The target is an acetyltransferase from a Flavobacteriales bacterium, possibly a single domain of it: MICKIYRNIFKIKDKFLSNIRILHLKMKYPNIEIIGTTYIARNCEIVCVDGGKMILKNAHINYGSFVFCANGAELIIDSAYIGMNSVVVALEKIHIKPNCEIAEMVVIRDQDHQHNLSGIPIKEQGFNSNPIIINENVWIGAKATILKGVEITANSVVGANAVVTKSIIKPSVVAGTPAKEIIKKIK

The starting binder is a nanobody of 118 residues: EVQLQASGGGLVQPGGSLRLSCAASGITVSRNLMSWYRQAPGKQREVVATITPAGITFYQDSVEGRFTISRDMAKNTVYLQMNSLKPEDTAVYFCNAETARGGAASYWGQGTQVTVSS

Here is the predicted structure of the unmutated complex.
Amino acid sequence: MICKIYRNIFKIKDKFLSNIRILHLKMKYPNIEIIGTTYIARNCEIVCVDGGKMILKNAHINYGSFVFCANGAELIIDSAYIGMNSVVVALEKIHIKPNCEIAEMVVIRDQDHQHNLSGIPIKEQGFNSNPIIINENVWIGAKATILKGVEITANSVVGANAVVTKSIIKPSVVAGTPAKEIIKKIK
Amino acid sequence: EVQLQASGGGLVQPGGSLRLSCAASGITVSRNLMSWYRQAPGKQREVVATITPAGITFYQDSVEGRFTISRDMAKNTVYLQMNSLKPEDTAVYFCNAETARGGAASYWGQGTQVTVSS
């Protein structure tokens, strides 16, 4: 009884602190739109600069996550759970659609450094980007990496530690580095 | 504390059927990624069937059409109905849960032995 009451008070405190963080972000970053029942846990770094636009709609962004949008990019997280210490960095476009479960320490980046110019150091070659789209009801396991240009079909499963280098065009379970289909939906 | 209790294994003849059960406590089977794995002697553990929180099911090619994963929300239990069993289905079968929101990413039940022999 007492533990249940204490947990309820703690939830109210957490929600209140999240609302303060949301207010702070709106004042600090005018291009962040935060809609609905969005929750932002403590120790998150959420940044929208350099012409970026970020929409957090009914999103749950858990402890320690880094969510970054710049370079005129669009970043949309819609009705999705982002696990602890995850990284979402958009320099062009990332759209995470409703009901996605993204576990802890996941990396979603729509860019990488250029490395195809001989004789020039990688850090001086700039970035290549391509959009990422994560469709409805996708499960992304802990420590997975989603690379630029990947679209993931709805209802798919990305196994823990997977590195997704190519789009997933049918609902499937993928795993490994690079990620490959390991089981398929029965048609 | 999360516990996954797998049961229902046994010895059957080829062509027979078994239903495995995985009773869960400490997690809700409808909110987590639930899978059955199997491991034959000398082989790596492999996923056999998976059911997502949305109820979407996936099967290994070798069991497609013969095995069915399902859930009973009221009993917080996941099942694997295994029909048309073959000797190559002989293995220890494990229940697995993956979470997105907990401290541990994955939980394993104890295995239950399935033996298919004539």
């Amino acid at each position: 009884m007492i533990c249940k009451i204490y947990r309820n008070i703690f939830k109210i405190k957490d929600k209140f602190l999240s609302n303060i963080r949301i207010l702070h972000l709106k004042m600090k970053y005018p291009n962040i739109e935060i809609i609905g029942t969005t929750y932002i846990a403590r120790n998150c770094e959420i940044v929208c600069v350099d012409g970026g636009k970020m929409i957090l709609k009914n999103a749950h962004i858990n402890y320690g996550s880094f969510v970054f949008c710049a370079n005129g990019a669009e970043l949309i997280i819609d009705s999705a759970y982002i696990g602890m210490n995850s990284v979402v960095v958009a320099l062009e476009k990332i759209h995470i659609k409703p009901n996605c479960e993204i576990a802890e320490m996941v990396v979603i980046r729509d860019q990488d450094h250029q490395h195809n110019l001989s004789g020039i150091p990688i850090k001086e070659q700039g970035f290549n980007s391509n959009p990422i789209i994560i469709n409805e009801n996708v499960w992304i396991g802990a420590k997975a990496t989603i690379l630029k240009g990947v679209e993931i079909t709805a209802n798919s499963v990305v196994g823990a530690n997977a590195v997704v280098t190519k789009s997933i065009i049918k609902p499937s379970v993928v795993a490994g580095t690079p990620a490959k289909e390991i089981i398929k939906k029965i048609k | 504390e999360v516990q996954l209790q797998a049961s229902g294994g046994g010895l059957v003849q080829p062509g027979g059927s078994l239903r495995l059960s995985c009773a869960a406590s400490g997690i809700t089977v409808s909110r987590n990624l639930m899978s059955w794995y199997r491991q034959a002697p000398g082989k790596q553990r492999e996923v056999v069937a998976t059911i997502t929180p949305a109820g979407i099911t996936f099967y290994q090619d070798s069991v497609e059409g013969r095995f069915t994963i399902s859930r009973d929300m009221a009993k917080n239990t996941v099942y694997l109905q295994m029909n048309s069993l073959k000797p190559e289905d002989t293995a220890v079968y494990f229940c697995n849960a993956e979470t997105a929101r907990g401290g541990a990413a994955s939980y394993w039940g104890q295995g239950t032995q399935v033996t298919v022999s004539s």

The site spans strands and loops of the target. The binder's CDR2 lies along target residues P171 to V173 and I183 to I186, its CDR3 meets target Y81, E101, A103 and W139, and its CDR1 reaches target W139 and V157. Numbering runs sequentially along each chain, with no antibody scheme, and every change is made in the binder. All structures and binding effects here come from a model's assessment of the interface, not from measurement.

## Trial 1: CDR1 and CDR3

What does L33K/R101N/G102A do to the starting design? Predicted binding is greatly reduced, and the model cannot place the binder reliably. Binder L33 rested against target W139 and V157, while binder R101 lay against target Y81 and formed a salt bridge with target E101. Binder G102 only grazed target E104. Putting a charge on a hydrophobic patch and removing a salt bridge could both hurt, but this trial cannot separate them.

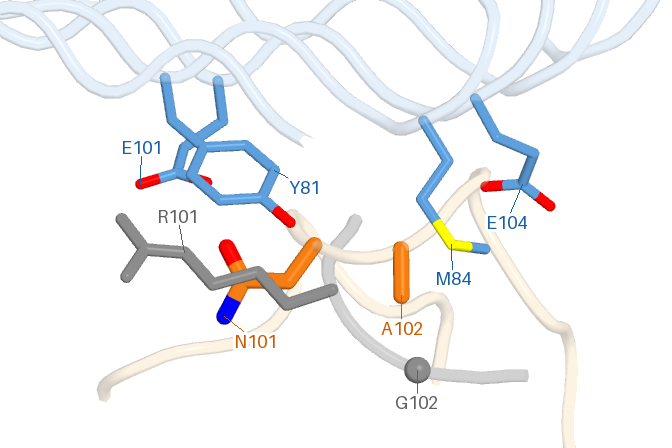
R101N and G102A, laid onto the earlier pose near target Y81, M84, E101 and E104, with old side chains gray, new ones orange and target residues blue. Only one of the repeated predictions is pictured each time, with dashes for its possible hydrogen bonds; only those that persist from model to model count as bonds in the text.

## Trial 2: Tryptophan at 101

How does R101W fare alone? Predicted affinity is far lower, again without a dependable pose. Tryptophan could in principle stack against target Y81, but it cannot pair with the negative charge of target E101. Arginine's long, positively charged side chain therefore seems hard to replace with bulk.

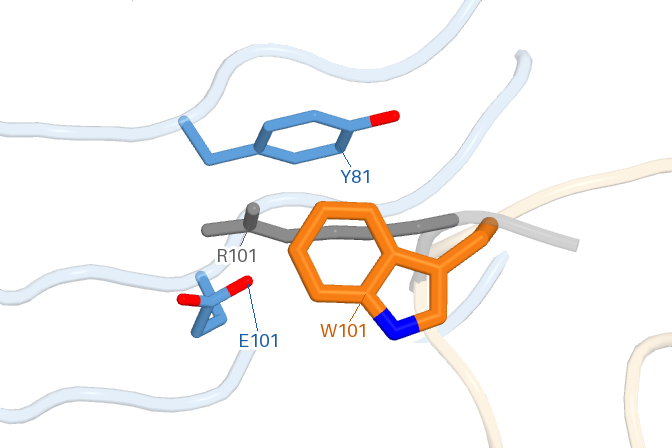
R101W beside target Y81 and E101.

## Trial 3: Arginine at 103

What happens with G103R? Predicted binding is improved, and this becomes the running best. The glycine had no steady contact, and the arginine only brushes target M84 and E104. Nearby, however, the backbone of binder G102 gains a hydrogen bond to target Y81, and binder A104 settles against target E104. Replacing a flexible glycine may steady the loop, and a positive charge plausibly suits this acidic neighbourhood.

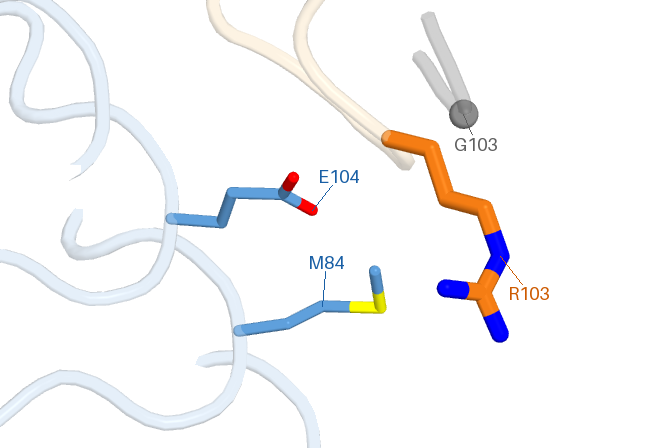
G103R beside target M84 and E104.

## Trial 4: Leucine at 58

What is the effect of F58L? It is predicted to diminish binding sharply. Binder F58 lies across target P171, S172, V173, I183, K184 and K185. Leucine keeps these contacts except K184, and binder A104 even gains a backbone hydrogen bond to target E104. The contacts alone hardly explain so large a loss, but a broad, flat ring may fill this surface better than a branched side chain.

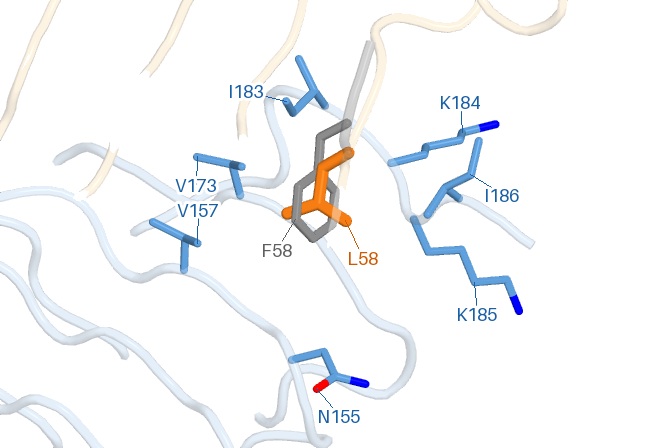
F58L among target V157, V173, I183, K184 and K185.

## Trial 5: CDR1 and CDR2

Where does L33S/T57Y/F58V/Y59F lead? Predicted binding is greatly reduced, and no trustworthy pose emerges. Binder T57 was marginal to the interface, and Y59 held target K184 through its backbone. Serine at 33 and valine at 58 both shrink hydrophobic side chains that met the target directly. They are the likelier causes, though neither is isolated.

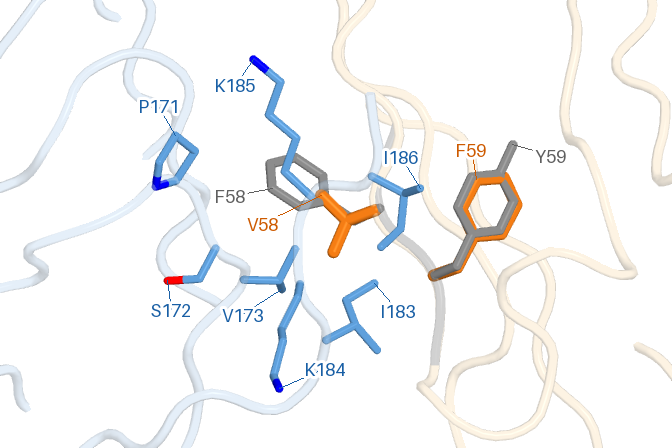
F58V and Y59F, laid onto the earlier pose near target P171, V173 and I183 to I186.

## Trial 6: Phenylalanine at 59

And Y59F by itself? Predicted binding is essentially unchanged, so the running best keeps its tyrosine. Phenylalanine preserves both the backbone-to-backbone hydrogen bond with target K184 and the contact with target I186. The tyrosine's hydroxyl appears dispensable.

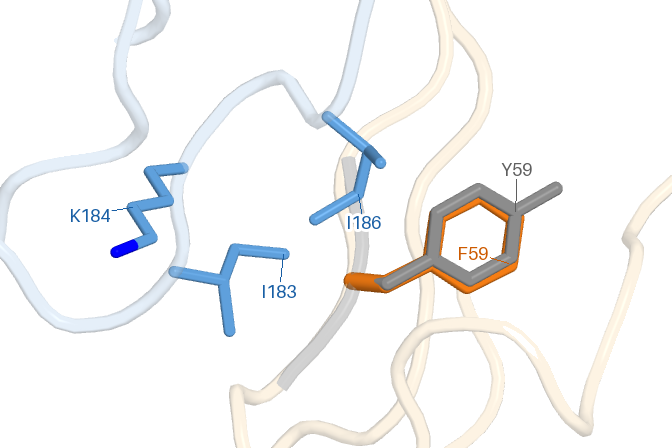
Y59F beside target I183, K184 and I186.

## Trial 7: Methionine at 59

What about Y59M, which removes the ring? Predicted affinity stays about level, and the change is not kept. The same contacts with target K184 and I186 persist, and binder T57 adds a backbone hydrogen bond with I186, to no evident benefit. Position 59 seems to work mainly through its main chain, which methionine supplies equally well.

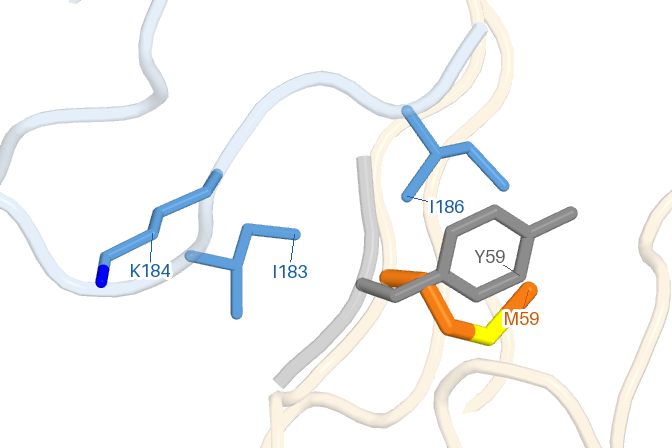
Y59M beside target I183, K184 and I186.

## Trial 8: All three loops

How does the binder respond to L33V/I56V/Y59F/G102E? Predicted affinity is much lower. Binder V33 keeps target W139 but loses V157, and V56 keeps target N155 but loses K185. Binder F59 loses its hydrogen bond to target K184, and E102 loses the one glycine made to target Y81. Binder T50 gains a contact with target V173.

Since Y59F alone kept its bond, the other changes probably shift the binder. The shorter side chain at 33 and the new acid near target E104 are both suspects.

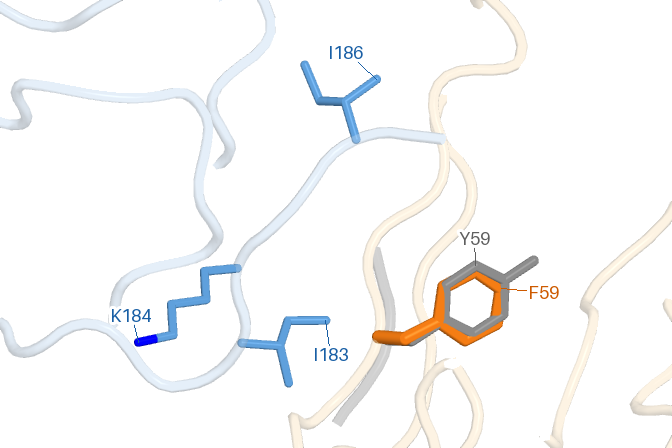
Y59F, one of this trial's changes, beside target I183, K184 and I186.

## Trial 9: Proline at 57

What does T57P bring? Predicted binding is about the same, and the running best stands. The threonine only skimmed target K185 and I186, and proline skims just K185. With so little contact to lose, this position apparently tolerates even a residue that constrains the backbone.

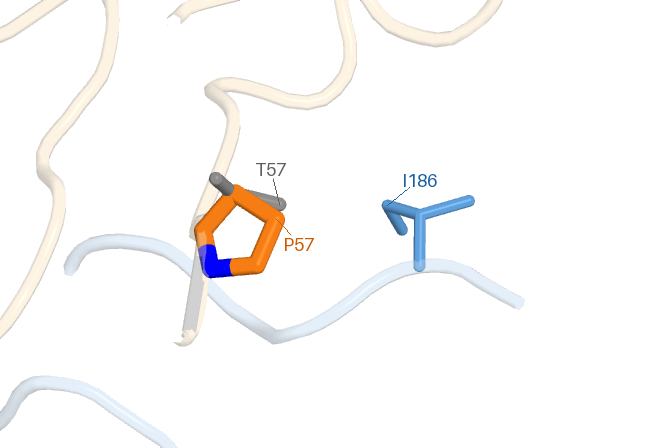
T57P near target I186.

## Trial 10: Glutamate at 58

What follows from F58E? Predicted binding is severely reduced, and the pose becomes uncertain. Target K184 and K185 might look like partners for an acid, but the ring also covered the nonpolar target residues P171, V173 and I183. Glutamate probably gives up that packing and is costly to shield from water.

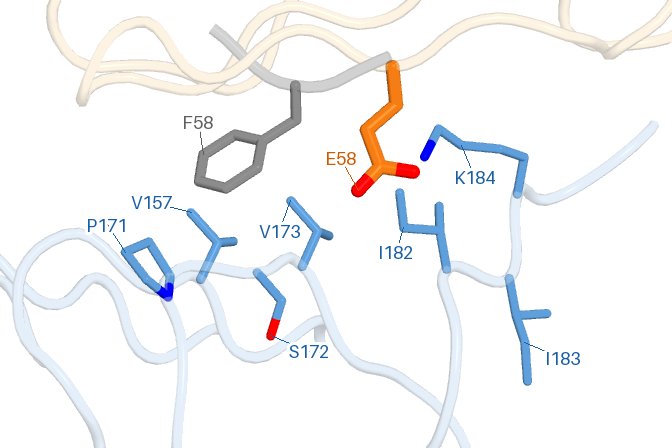
F58E among target V157, P171, V173, I183 and K184.

## Trial 11: Positions 33, 58, 99 and 101

How does L33I/F58V/T99P/R101K compare? The combination is predicted to diminish binding greatly, leaving no reliable pose. Isoleucine keeps the hydrophobic character at 33, and lysine the charge at 101. Valine, however, removes the ring at 58, and proline constrains CDR3 where threonine grazed target W139. Given F58L, the lost ring may be enough, so isoleucine and lysine cannot be judged here.

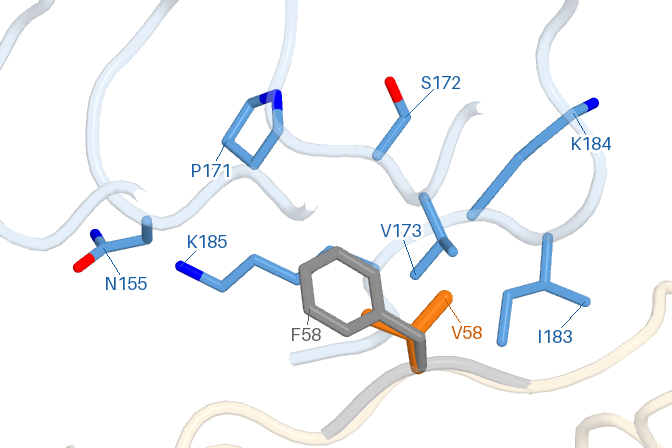
F58V, laid onto the earlier pose near target P171, V173, I183 and K184.

## Trial 12: Glycine and aromatic rings

What comes of L33G/T99Y/R101F? Predicted affinity is far lower, and the model finds no convincing placement. Glycine removes the side chain that met target W139 and V157, and tyrosine adds bulk near W139. Phenylalanine cannot form the salt bridge to target E101, which echoes R101W, although any of these changes could contribute.

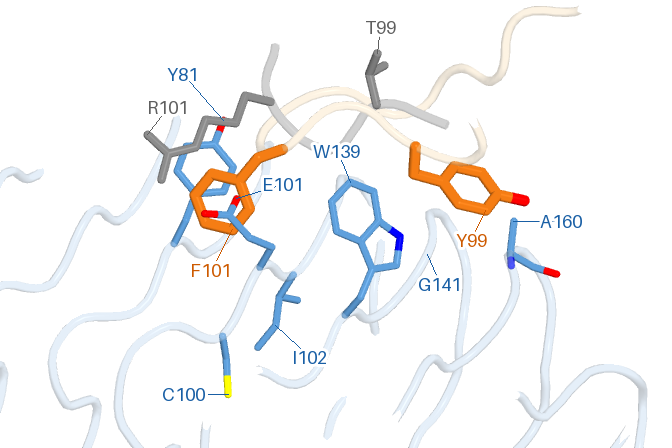
T99Y and R101F, laid onto the earlier pose near target Y81, E101 and W139.

## Trial 13: CDR2 and CDR3

What does T52Q/I56V/G102P/A104S do? It is predicted to boost binding, and the whole set joins G103R in the running best. Binder T52 only grazed target V157, whereas the longer glutamine rests against it and hydrogen bonds to the backbone of target N137 and N155. Binder S104 turns a simple contact with target E104 into hydrogen bonds from both backbone and side chain.

Binder V56 retains target N155 and K185, while P102 gives up the hydrogen bond to target Y81. Binder A54 now touches target N137, and binder A100 touches target E101. The new hydrogen bonds are a plausible source of the gain, but no single change can claim it.

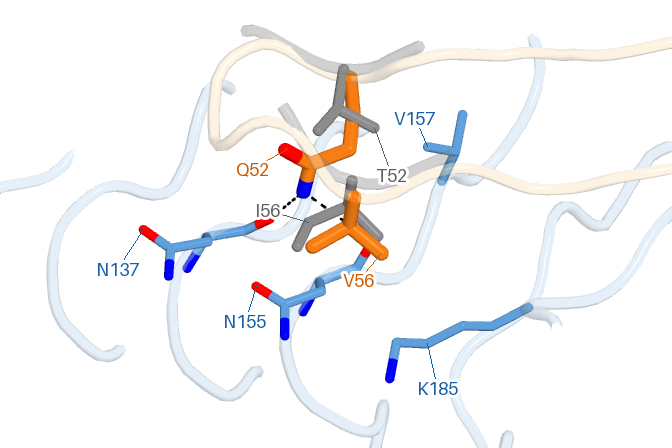
I56V and T52Q beside target N137, N155, V157 and K185.

## Trial 14: Positions 54, 59 and 100

What is the result of A54R/Y59F/A100L? Predicted binding is improved, and all three changes carry forward. Binder R54 keeps the contact with target N137 and reaches on to hydrogen bond with target N99. Binder L100 adds target Y81 and I102 to alanine's contacts with target E101, A103 and W139, apparently filling spare room.

Binder F59 keeps its backbone bond to target K184 but loses I186, and binder F58 gains target V157. Because Y59F was neutral earlier, the larger side chains at 54 and 100 probably account for the gain, in unknown shares.

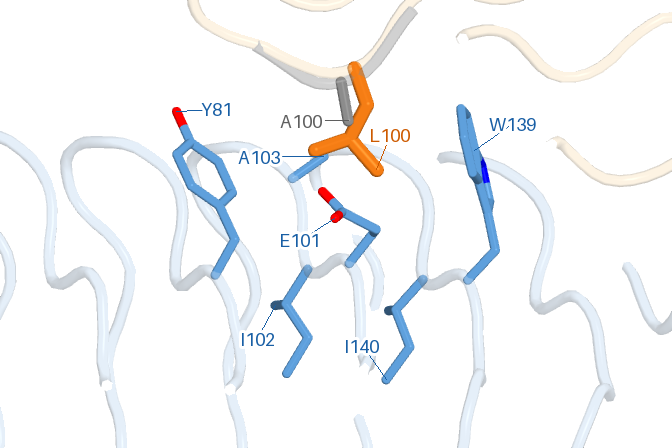
A100L among target Y81, E101, I102, A103 and W139.

## Trial 15: Aspartate at 98

What happens when E98D shortens a side chain by one carbon? Predicted affinity is much lower. Both acids make only glancing contact with target W139, so direct contacts do not explain the drop. Binder Q52 does lose its hydrogen bond to the backbone of target N137, which hints that E98 helps position the loops.

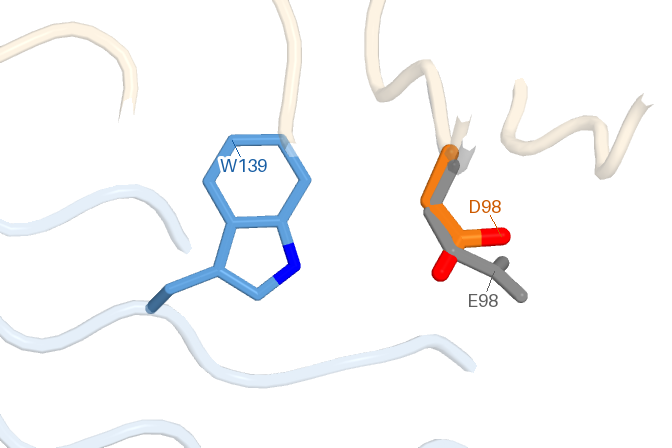
E98D near target W139.

## Trial 16: Leucine and methionines

How does Q52L/F59M/L100M fare? Predicted binding is reduced, and the running best stays. Binder L52 touches target N155 and V157 but cannot make glutamine's hydrogen bonds, and binder F58 loses V157. Binder M100 meets the same residues as leucine, M59 regains target I186, and the backbone of P102 bonds to target Y81. The missing glutamine bonds are the likeliest cause, though the changes are not separated.

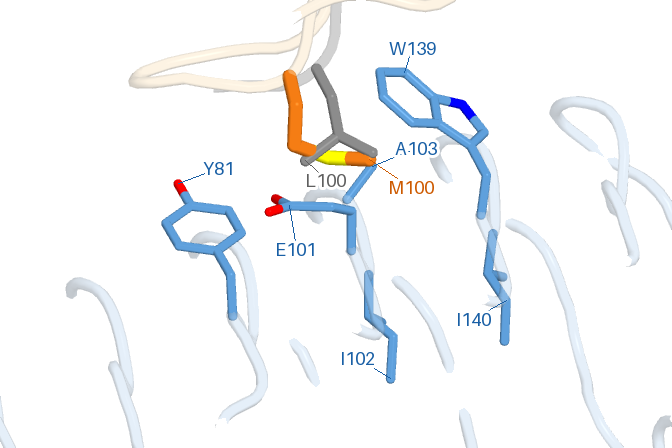
L100M among target Y81, E101, I102, A103 and W139.

## What the target wants

The best design comes from trial 14 and carries T52Q/A54R/I56V/Y59F/A100L/G102P/G103R/A104S. Its predicted affinity is far higher than the starting design's, and its interface is modelled with confidence.

Its sequence is: EVQLQASGGGLVQPGGSLRLSCAASGITVSRNLMSWYRQAPGKQREVVATIQPRGVTFFQDSVEGRFTISRDMAKNTVYLQMNSLKPEDTAVYFCNAETLRPRSASYWGQGTQVTVSS

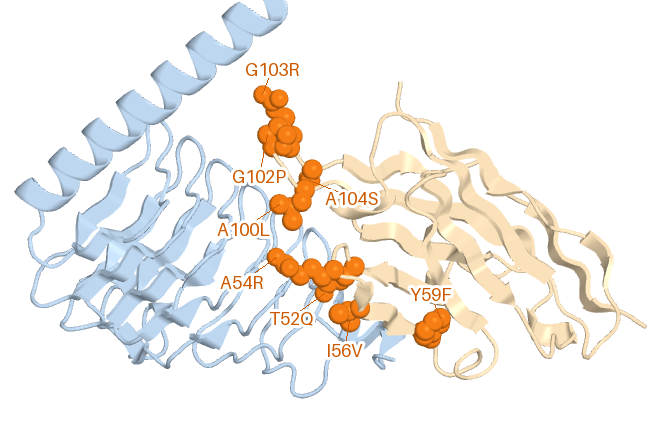
The final complex, with the target pale blue, the binder pale orange and side chains that differ from the start as orange spheres.

The predictions favor an aromatic ring at binder position 58, over target P171, V173 and I183, and arginine at 101, against target Y81 and E101. They also favor keeping glutamate at 98. Leucine at 33 covers target W139 and V157, and every variant replacing it fared badly, though always with other changes present. Position 59 supplies a backbone bond to target K184 and accepts tyrosine, phenylalanine or methionine. In the final model, binder D61 also forms a salt bridge with K184.

Around this core, the predictions favor arginine at 103 near target M84 and E104. With evidence only from combined changes, they also favor hydrogen-bonding side chains at 52, 54 and 104, and leucine at 100 between target Y81 and W139. They weigh against a smaller or charged residue at 58, an aromatic at 101 and a shorter acid at 98, and probably against a purely nonpolar side chain at 52.